Scientist: The target is a zinc finger CGNR domain-containing protein: MQLSSVTQSEIRVTLELAFQLANRATDDTLDIRQTLLDDGFSRAATASSASIHRVGRRLAQLTPLLRELHAMTTLDAAARINEELTELPIAPAIVEHDGVPAHIHWTPNTATFDDQVITDIVIALAQEVCEHGTARFGRCDAEGCDDLFYDATRNRSRRFCDDPRCASRTHTADHRARRKAGAP

The starting antibody Fv, numbered sequentially along each chain, is: VH: QVQLQQSGPEDVKPGASVKISCKASGYSITDSIYSWNWVKQSPGKGLEWLAHIEVDGDALYNPSLKSRATLTVDKSSSTVYLELRSLTSEDSSVYYCARMDYGPNEVAMAYWGQGTTVTVSS VL: DIVMTQTPSSLPVSLGDQASISCRSSQSLVLSDGITFLEWYLQKPGQSPKLLIYKVSNRASGVPDRFSGSGSGTDFTLKISRVEAEDLGIYYCFQIHDGRFTFGAGTKLELK

Here is the predicted structure of the unmutated complex.
Amino acid sequence: MQLSSVTQSEIRVTLELAFQLANRATDDTLDIRQTLLDDGFSRAATASSASIHRVGRRLAQLTPLLRELHAMTTLDAAARINEELTELPIAPAIVEHDGVPAHIHWTPNTATFDDQVITDIVIALAQEVCEHGTARFGRCDAEGCDDLFYDATRNRSRRFCDDPRCASRTHTADHRARRKAGAP
Amino acid sequence: QVQLQQSGPEDVKPGASVKISCKASGYSITDSIYSWNWVKQSPGKGLEWLAHIEVDGDALYNPSLKSRATLTVDKSSSTVYLELRSLTSEDSSVYYCARMDYGPNEVAMAYWGQGTTVTVSS
Amino acid sequence: DIVMTQTPSSLPVSLGDQASISCRSSQSLVLSDGITFLEWYLQKPGQSPKLLIYKVSNRASGVPDRFSGSGSGTDFTLKISRVEAEDLGIYYCFQIHDGRFTFGAGTKLELK
């Protein structure tokens, strides 16, 4: 069964957020509140600093899973994601509010902000694995870069994270290597 | 449509405490994520934001309250409370509650209570 | 603390005039991607405040299209293209930035 194009778009946005936060988990300059706001978590605008810090801590706990997904089988990924799901306050409801069509809210409206964020991420992982397995989880090919990304391309052709310098550096290195080896 | 009903007027002495309630009611088939704000208006003056609380109890306070306020929420009755302690004549004001709703890139106080007048007189 | 400065404090108008109210913040309210939580509220005499504009330029439900908001960074404007009697009252700007909340001091829109 295939999810609607709107739902697939929401999954993509959520997974890109999760990888962006995981890639920068050790960056002390990362503005978690700002990153959440940029990706549509408007509740971050009014969240306390303590609430934002809880999101950060729980993302750090989730990061080892996020870093391993690209190399897992579908069955292994499902097992790990199921472990995460058992600890979350999942209570789906259909919601509608100004300017937003009806959609599913995975946590109760009484959930803490950190529960809302983590649950949305883990649900997006679950939905992605059900639809595409782990095929769209990637790690940057550039030397010296370990950044994760979500490959939304149709043919899974993406090689690099969002930093355009990673593609540029790799192209230059490949060209030099080909010339050294005497390739045509 | 959501409606906010606040508790009635308070006439108190300096040094006392007051606890004001704000109850949400009305149409909501499936509520969005929302929070509560308290806003003060002294006689003849403008609006001053006082405090914000999420349904889970996560709260932010205007430093001008000097730790004299406590917000609490009763999830089961959709009621929020503002307790304000150590009142002085400067606390004589109308106190509004407002519900802040969240959507993608949207944060706004769309629903307001009728206001609660607190009079502190010696 | 972010300070919001509204000008003018009082704006006398005739019905049918265009009115313009300014709100200036002490620091930039722009988030990455240009998102700004800047709102406008109207309080009529004896009434609770009412939301007019959210996110700089979006009209709330039921707000007539003669109201428009604009601006970015530190400078924001509310315009009323043709003032009607029901528009009289005190207008407040309001900002939310990094868990900080601030009203402007208000602008009274009143008849000449």

Colleague: Every structure and every change in binding we discuss is a prediction rather than a measurement.

Scientist: What happens with lysine in place of heavy-chain Glu54, together with leucine in place of light-chain Phe37?

Colleague: Computed binding goes down sharply, so the starting design remains the incumbent. The glutamate forms a salt bridge with target Arg43 and a hydrogen bond to Thr46, while the phenylalanine rests against target Leu37 and Ala45. The new complex cannot be modelled reliably. Lysine probably repels the arginine, but the two swaps' effects cannot be separated.

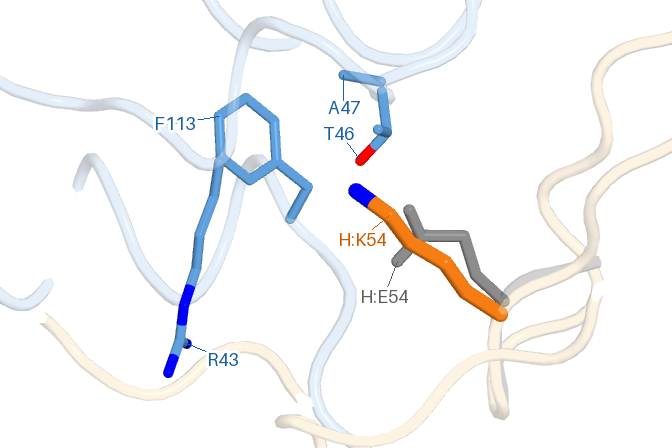
Lysine (orange) in place of heavy-chain Glu54 (gray), with target Arg43 and Thr46 (blue). The close-ups each come from a single predicted structure, whose polar contacts are dashed; the discussion ignores those that don't recur across predictions.

Scientist: And tryptophan in place of light-chain Phe37, on its own?

Colleague: That ranks about level and is not kept. The larger ring still meets target Ala45 but exchanges Leu37 for Ser42. Elsewhere, heavy-chain Pro104 loses target His97, and light-chain Leu31 loses target Leu37. There seems to be room for the bulk, but no reward.

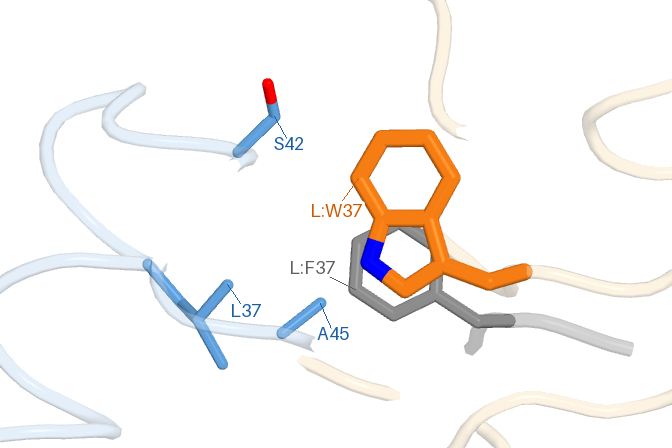
Tryptophan in place of light-chain Phe37, with target Leu37, Ser42 and Ala45.

Scientist: How about glutamate in place of light-chain Asp98?

Colleague: Computed binding hardly moves, and aspartate stays. Either acid lies against target Arg33. The longer one also approaches the negative charge of target Asp31, which may cancel any benefit from its reach.

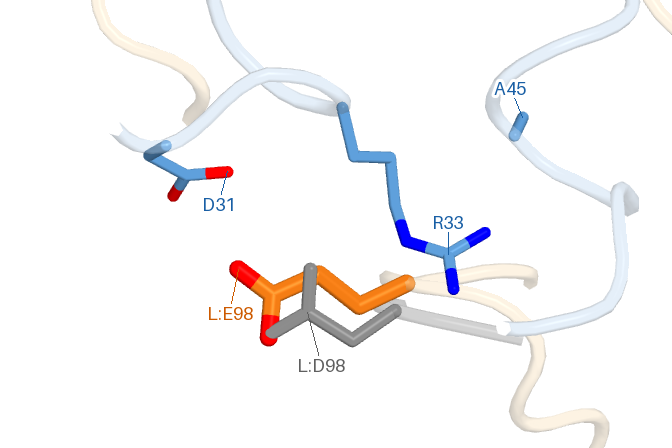
Glutamate in place of light-chain Asp98, with target Asp31 and Arg33.

Scientist: What does histidine in place of heavy-chain Met100 do?

Colleague: The design underperforms in silico and is dropped. Histidine presses against target Thr46, which methionine only grazes. However, light-chain Ile96 shifts from target Ala45 to Thr46, light-chain Gly99 loses its backbone hydrogen bond with target Ala45, and light-chain Leu31 leaves target Leu37. The rigid ring may gain its contact by unsettling its neighbours.

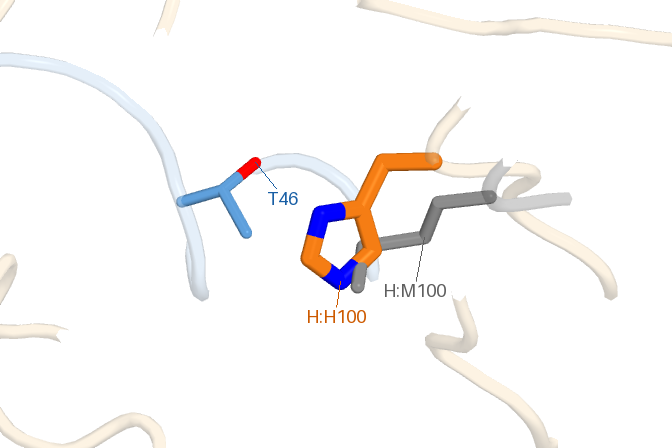
Histidine in place of heavy-chain Met100, with target Thr46.

Scientist: Suppose there is glutamine in place of heavy-chain Tyr102.

Colleague: It is predicted to bind far more weakly, so the incumbent stands. Tyrosine lies across target Ser42, Arg43 and Thr46 and hydrogen-bonds to that threonine. No trustworthy arrangement emerges with glutamine, which can form hydrogen bonds but presumably cannot replace the ring's broad surface.

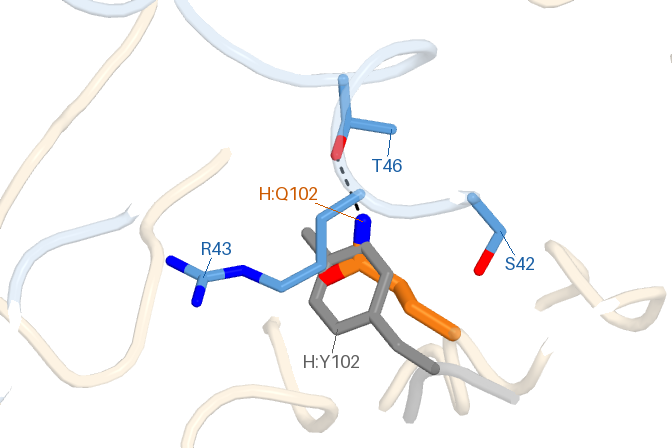
Glutamine in place of heavy-chain Tyr102, with target Ser42, Arg43 and Thr46.

Scientist: And threonine in place of the same Tyr102?

Colleague: That also ranks far worse and is discarded, with its placement on the target uncertain. Threonine has a hydroxyl but much less reach. Together, these designs suggest that polarity alone is insufficient here.

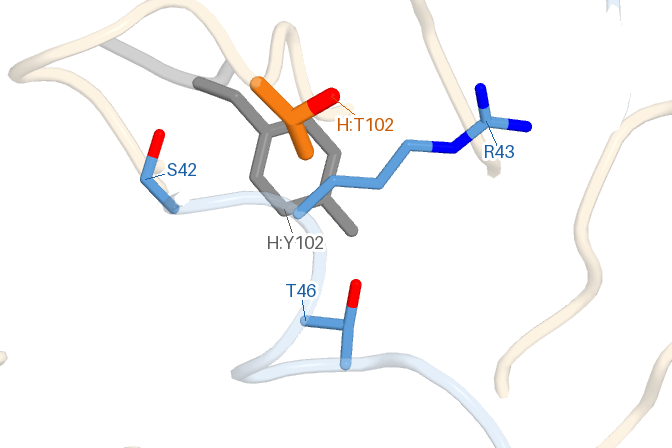
Threonine in place of heavy-chain Tyr102, with target Ser42, Arg43 and Thr46.

Scientist: What about tyrosine in place of heavy-chain Ile33?

Colleague: Computed binding goes up, and this design becomes the incumbent. Isoleucine touches target Arg43 and Asn109. Tyrosine keeps both, extends to His105 and Gln116, and hydrogen-bonds to Thr107, including its backbone. A long ring with a polar tip seems well suited to this polar patch. Heavy-chain Ile29 also gains a backbone hydrogen bond with target Glu96, and heavy-chain Tyr34 and Met100 settle against target Asn109 and Thr46 respectively, although light-chain Leu31 loses target Leu37.

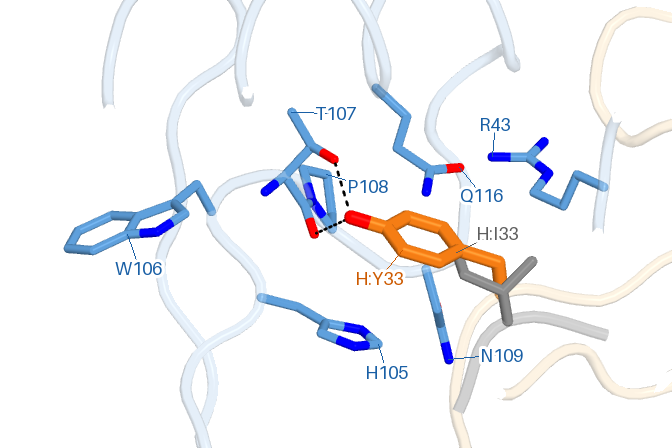
Tyrosine in place of heavy-chain Ile33, with target Arg43, His105, Thr107, Asn109 and Gln116.

Scientist: How does tyrosine in place of light-chain Ile35 fare?

Colleague: It roughly ties with the incumbent in silico, so isoleucine stays. Both residues merely brush target Leu37, suggesting that this position is too peripheral for a ring to help.

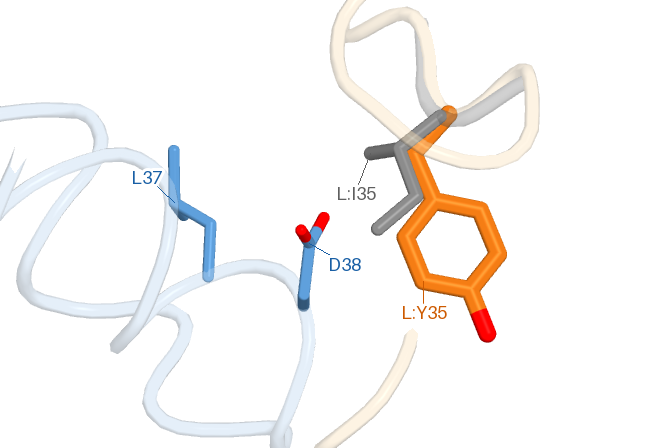
Tyrosine in place of light-chain Ile35, with target Leu37 and Asp38.

Scientist: What of glycine in place of heavy-chain Asp31, with isoleucine back in place of heavy-chain Tyr33?

Colleague: The pair ranks worse, and neither is kept. Glycine gives up the aspartate's hydrogen bond to target Asn109. Isoleucine only skims that asparagine and loses the tyrosine's other contacts. Heavy-chain Met100 loosens from target Thr46, though the backbone of heavy-chain Glu106 gains a hydrogen bond to target Ser42. Given the earlier single swap, losing tyrosine is the likely cause, but glycine may contribute.

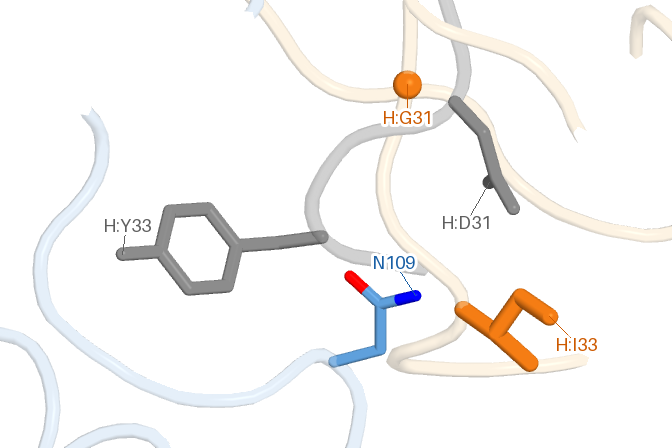
Isoleucine and glycine in place of heavy-chain Tyr33 and Asp31, with target Asn109 and the old binder superimposed on the new pose.

Scientist: And asparagine in place of light-chain Asp33?

Colleague: This is predicted to bind more tightly and takes over as the incumbent. The aspartate sits near target Asp38, another negative charge. Asparagine, similar in size but neutral, rests against that residue and hydrogen-bonds to the backbone of target Leu37, so relief of repulsion is a plausible reason. Light-chain Leu31 regains target Leu37, and the heavy-chain Glu106 backbone bonds to target Ser42, while light-chain Ser32 and Ile96 lose packing against target Gln34 and Thr46 respectively.

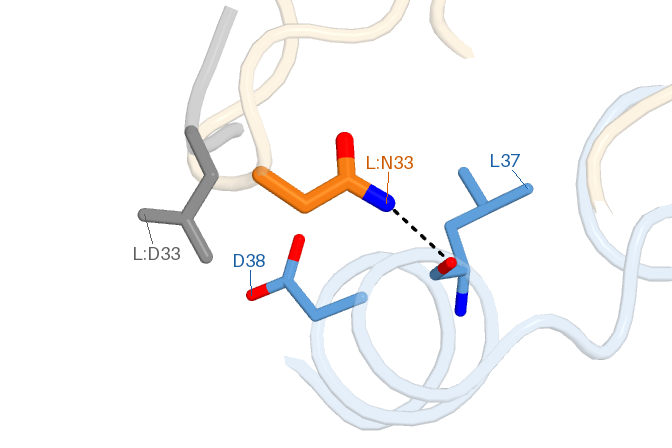
Asparagine in place of light-chain Asp33, with target Leu37 and Asp38.

Scientist: What comes of tyrosine in place of heavy-chain Asp31, plus glycine in place of light-chain Leu31?

Colleague: Predicted binding is essentially unchanged, and the incumbent stays. Tyrosine leans on target Val95, where aspartate now only grazes Val95 and Asn109. Glycine gives up the leucine's contact with target Leu37 and scarcely reaches Gln34, while light-chain Ile96 recovers target Thr46. Gains and losses may cancel.

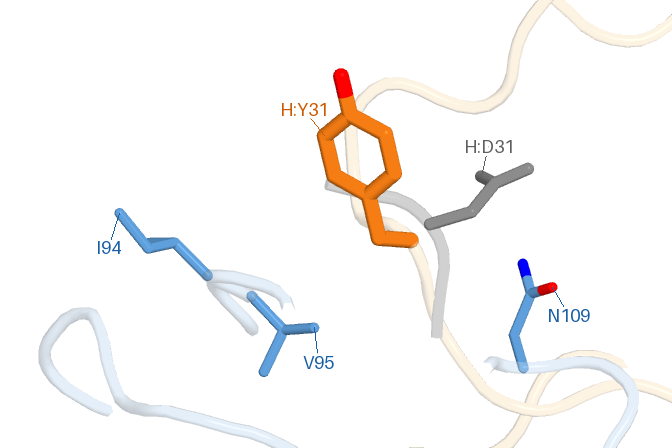
Tyrosine in place of heavy-chain Asp31, with target Ile94, Val95 and Asn109.

Scientist: How about valine in place of light-chain Ile96?

Colleague: It ranks much the same and is not adopted. Both branched side chains meet target Ala45, so isoleucine's extra carbon appears dispensable.

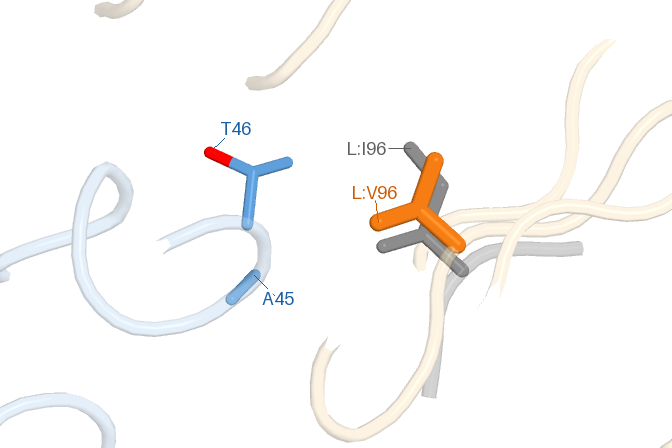
Valine in place of light-chain Ile96, with target Ala45 and Thr46.

Scientist: And serine in place of heavy-chain Asp56, with tyrosine in place of light-chain Leu31?

Colleague: This design outperforms the incumbent in silico, and both swaps carry forward. Serine keeps the contact with target Thr112 but gives up a salt bridge to Arg54. Tyrosine keeps target Leu37 and adds Gln34. Heavy-chain Asp58 gains a hydrogen bond to the backbone of target Ser48, and light-chain Asp98 meets target Arg33, while heavy-chain Tyr34 loses target Asn109. The ring may cover the target helix better, but neither swap can be credited alone.

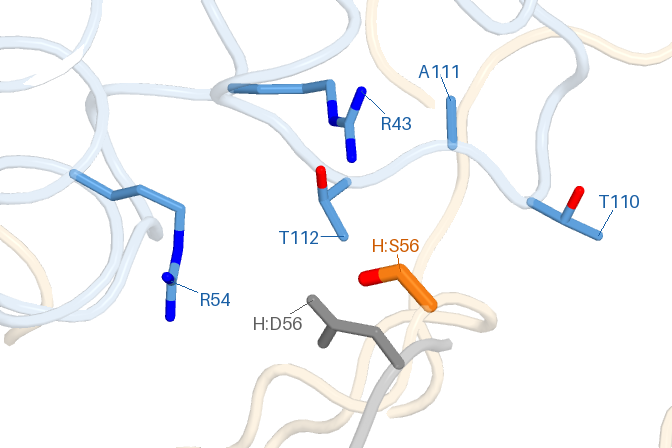
Serine in place of heavy-chain Asp56, with target Arg54, Thr110 and Thr112.

Scientist: What about glycine in place of heavy-chain Asp31, with leucine in place of heavy-chain Val55?

Colleague: Computed binding holds steady, so neither is retained. Glycine loses faint contacts with target Val95 and Asn109. Leucine keeps target Thr110 and adds Asn109, and heavy-chain Ile29 settles against target Val95 and Glu96. The contacts do not explain why this brings no gain.

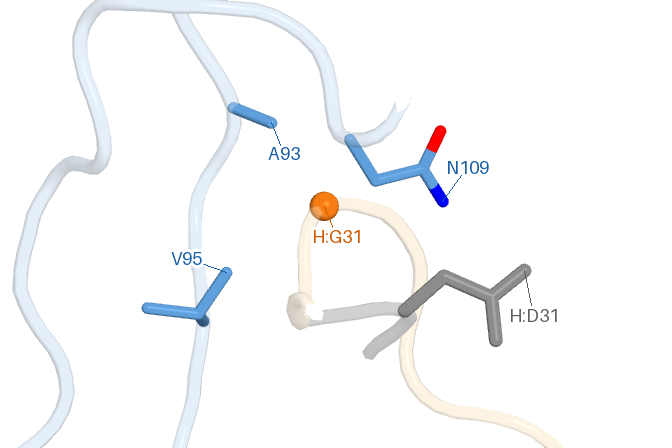
Glycine in place of heavy-chain Asp31, with target Val95 and Asn109.

Scientist: Which design is best overall?

Colleague: The one carrying heavy-chain Tyr33 and Ser56 with light-chain Tyr31 and Asn33. It ranks far better than the start, and its interface is predicted with confidence: VH: QVQLQQSGPEDVKPGASVKISCKASGYSITDSYYSWNWVKQSPGKGLEWLAHIEVSGDALYNPSLKSRATLTVDKSSSTVYLELRSLTSEDSSVYYCARMDYGPNEVAMAYWGQGTTVTVSS VL: DIVMTQTPSSLPVSLGDQASISCRSSQSLVYSNGITFLEWYLQKPGQSPKLLIYKVSNRASGVPDRFSGSGSGTDFTLKISRVEAEDLGIYYCFQIHDGRFTFGAGTKLELK

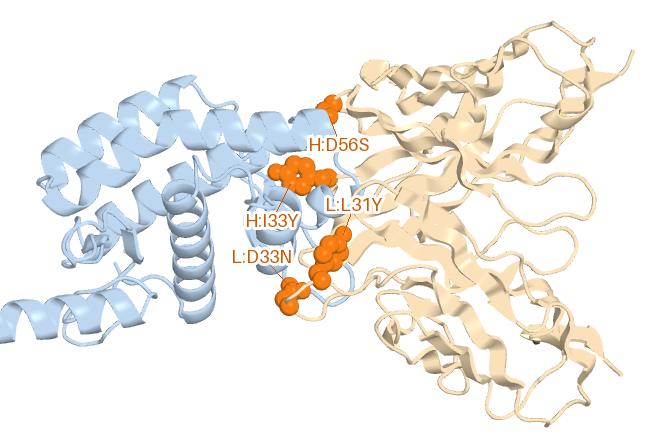
The whole final complex, with the target pale blue, the binder pale orange and the side chains that differ from the start as orange spheres.

Scientist: So what does this target want from a binder?

Colleague: The predictions favor tyrosines at heavy-chain 33 and 102, both lying against target Arg43 and hydrogen-bonding to nearby target threonines. The best design also retains heavy-chain Glu54 as that arginine's charge partner. Beside target Asp38, a neutral amide is preferred to an acid at light-chain 33. Light-chain Tyr31 and heavy-chain Ser56 are favored as a pair, while the swaps at light-chain 35, 96 and 98, and tryptophan at light-chain 37, make little difference.

The predictions argue against smaller polar residues at heavy-chain 102, against combining heavy-chain Lys54 with light-chain Leu37, and against histidine at heavy-chain 100, where a local contact seems to cost the light chain its hold on target Ala45.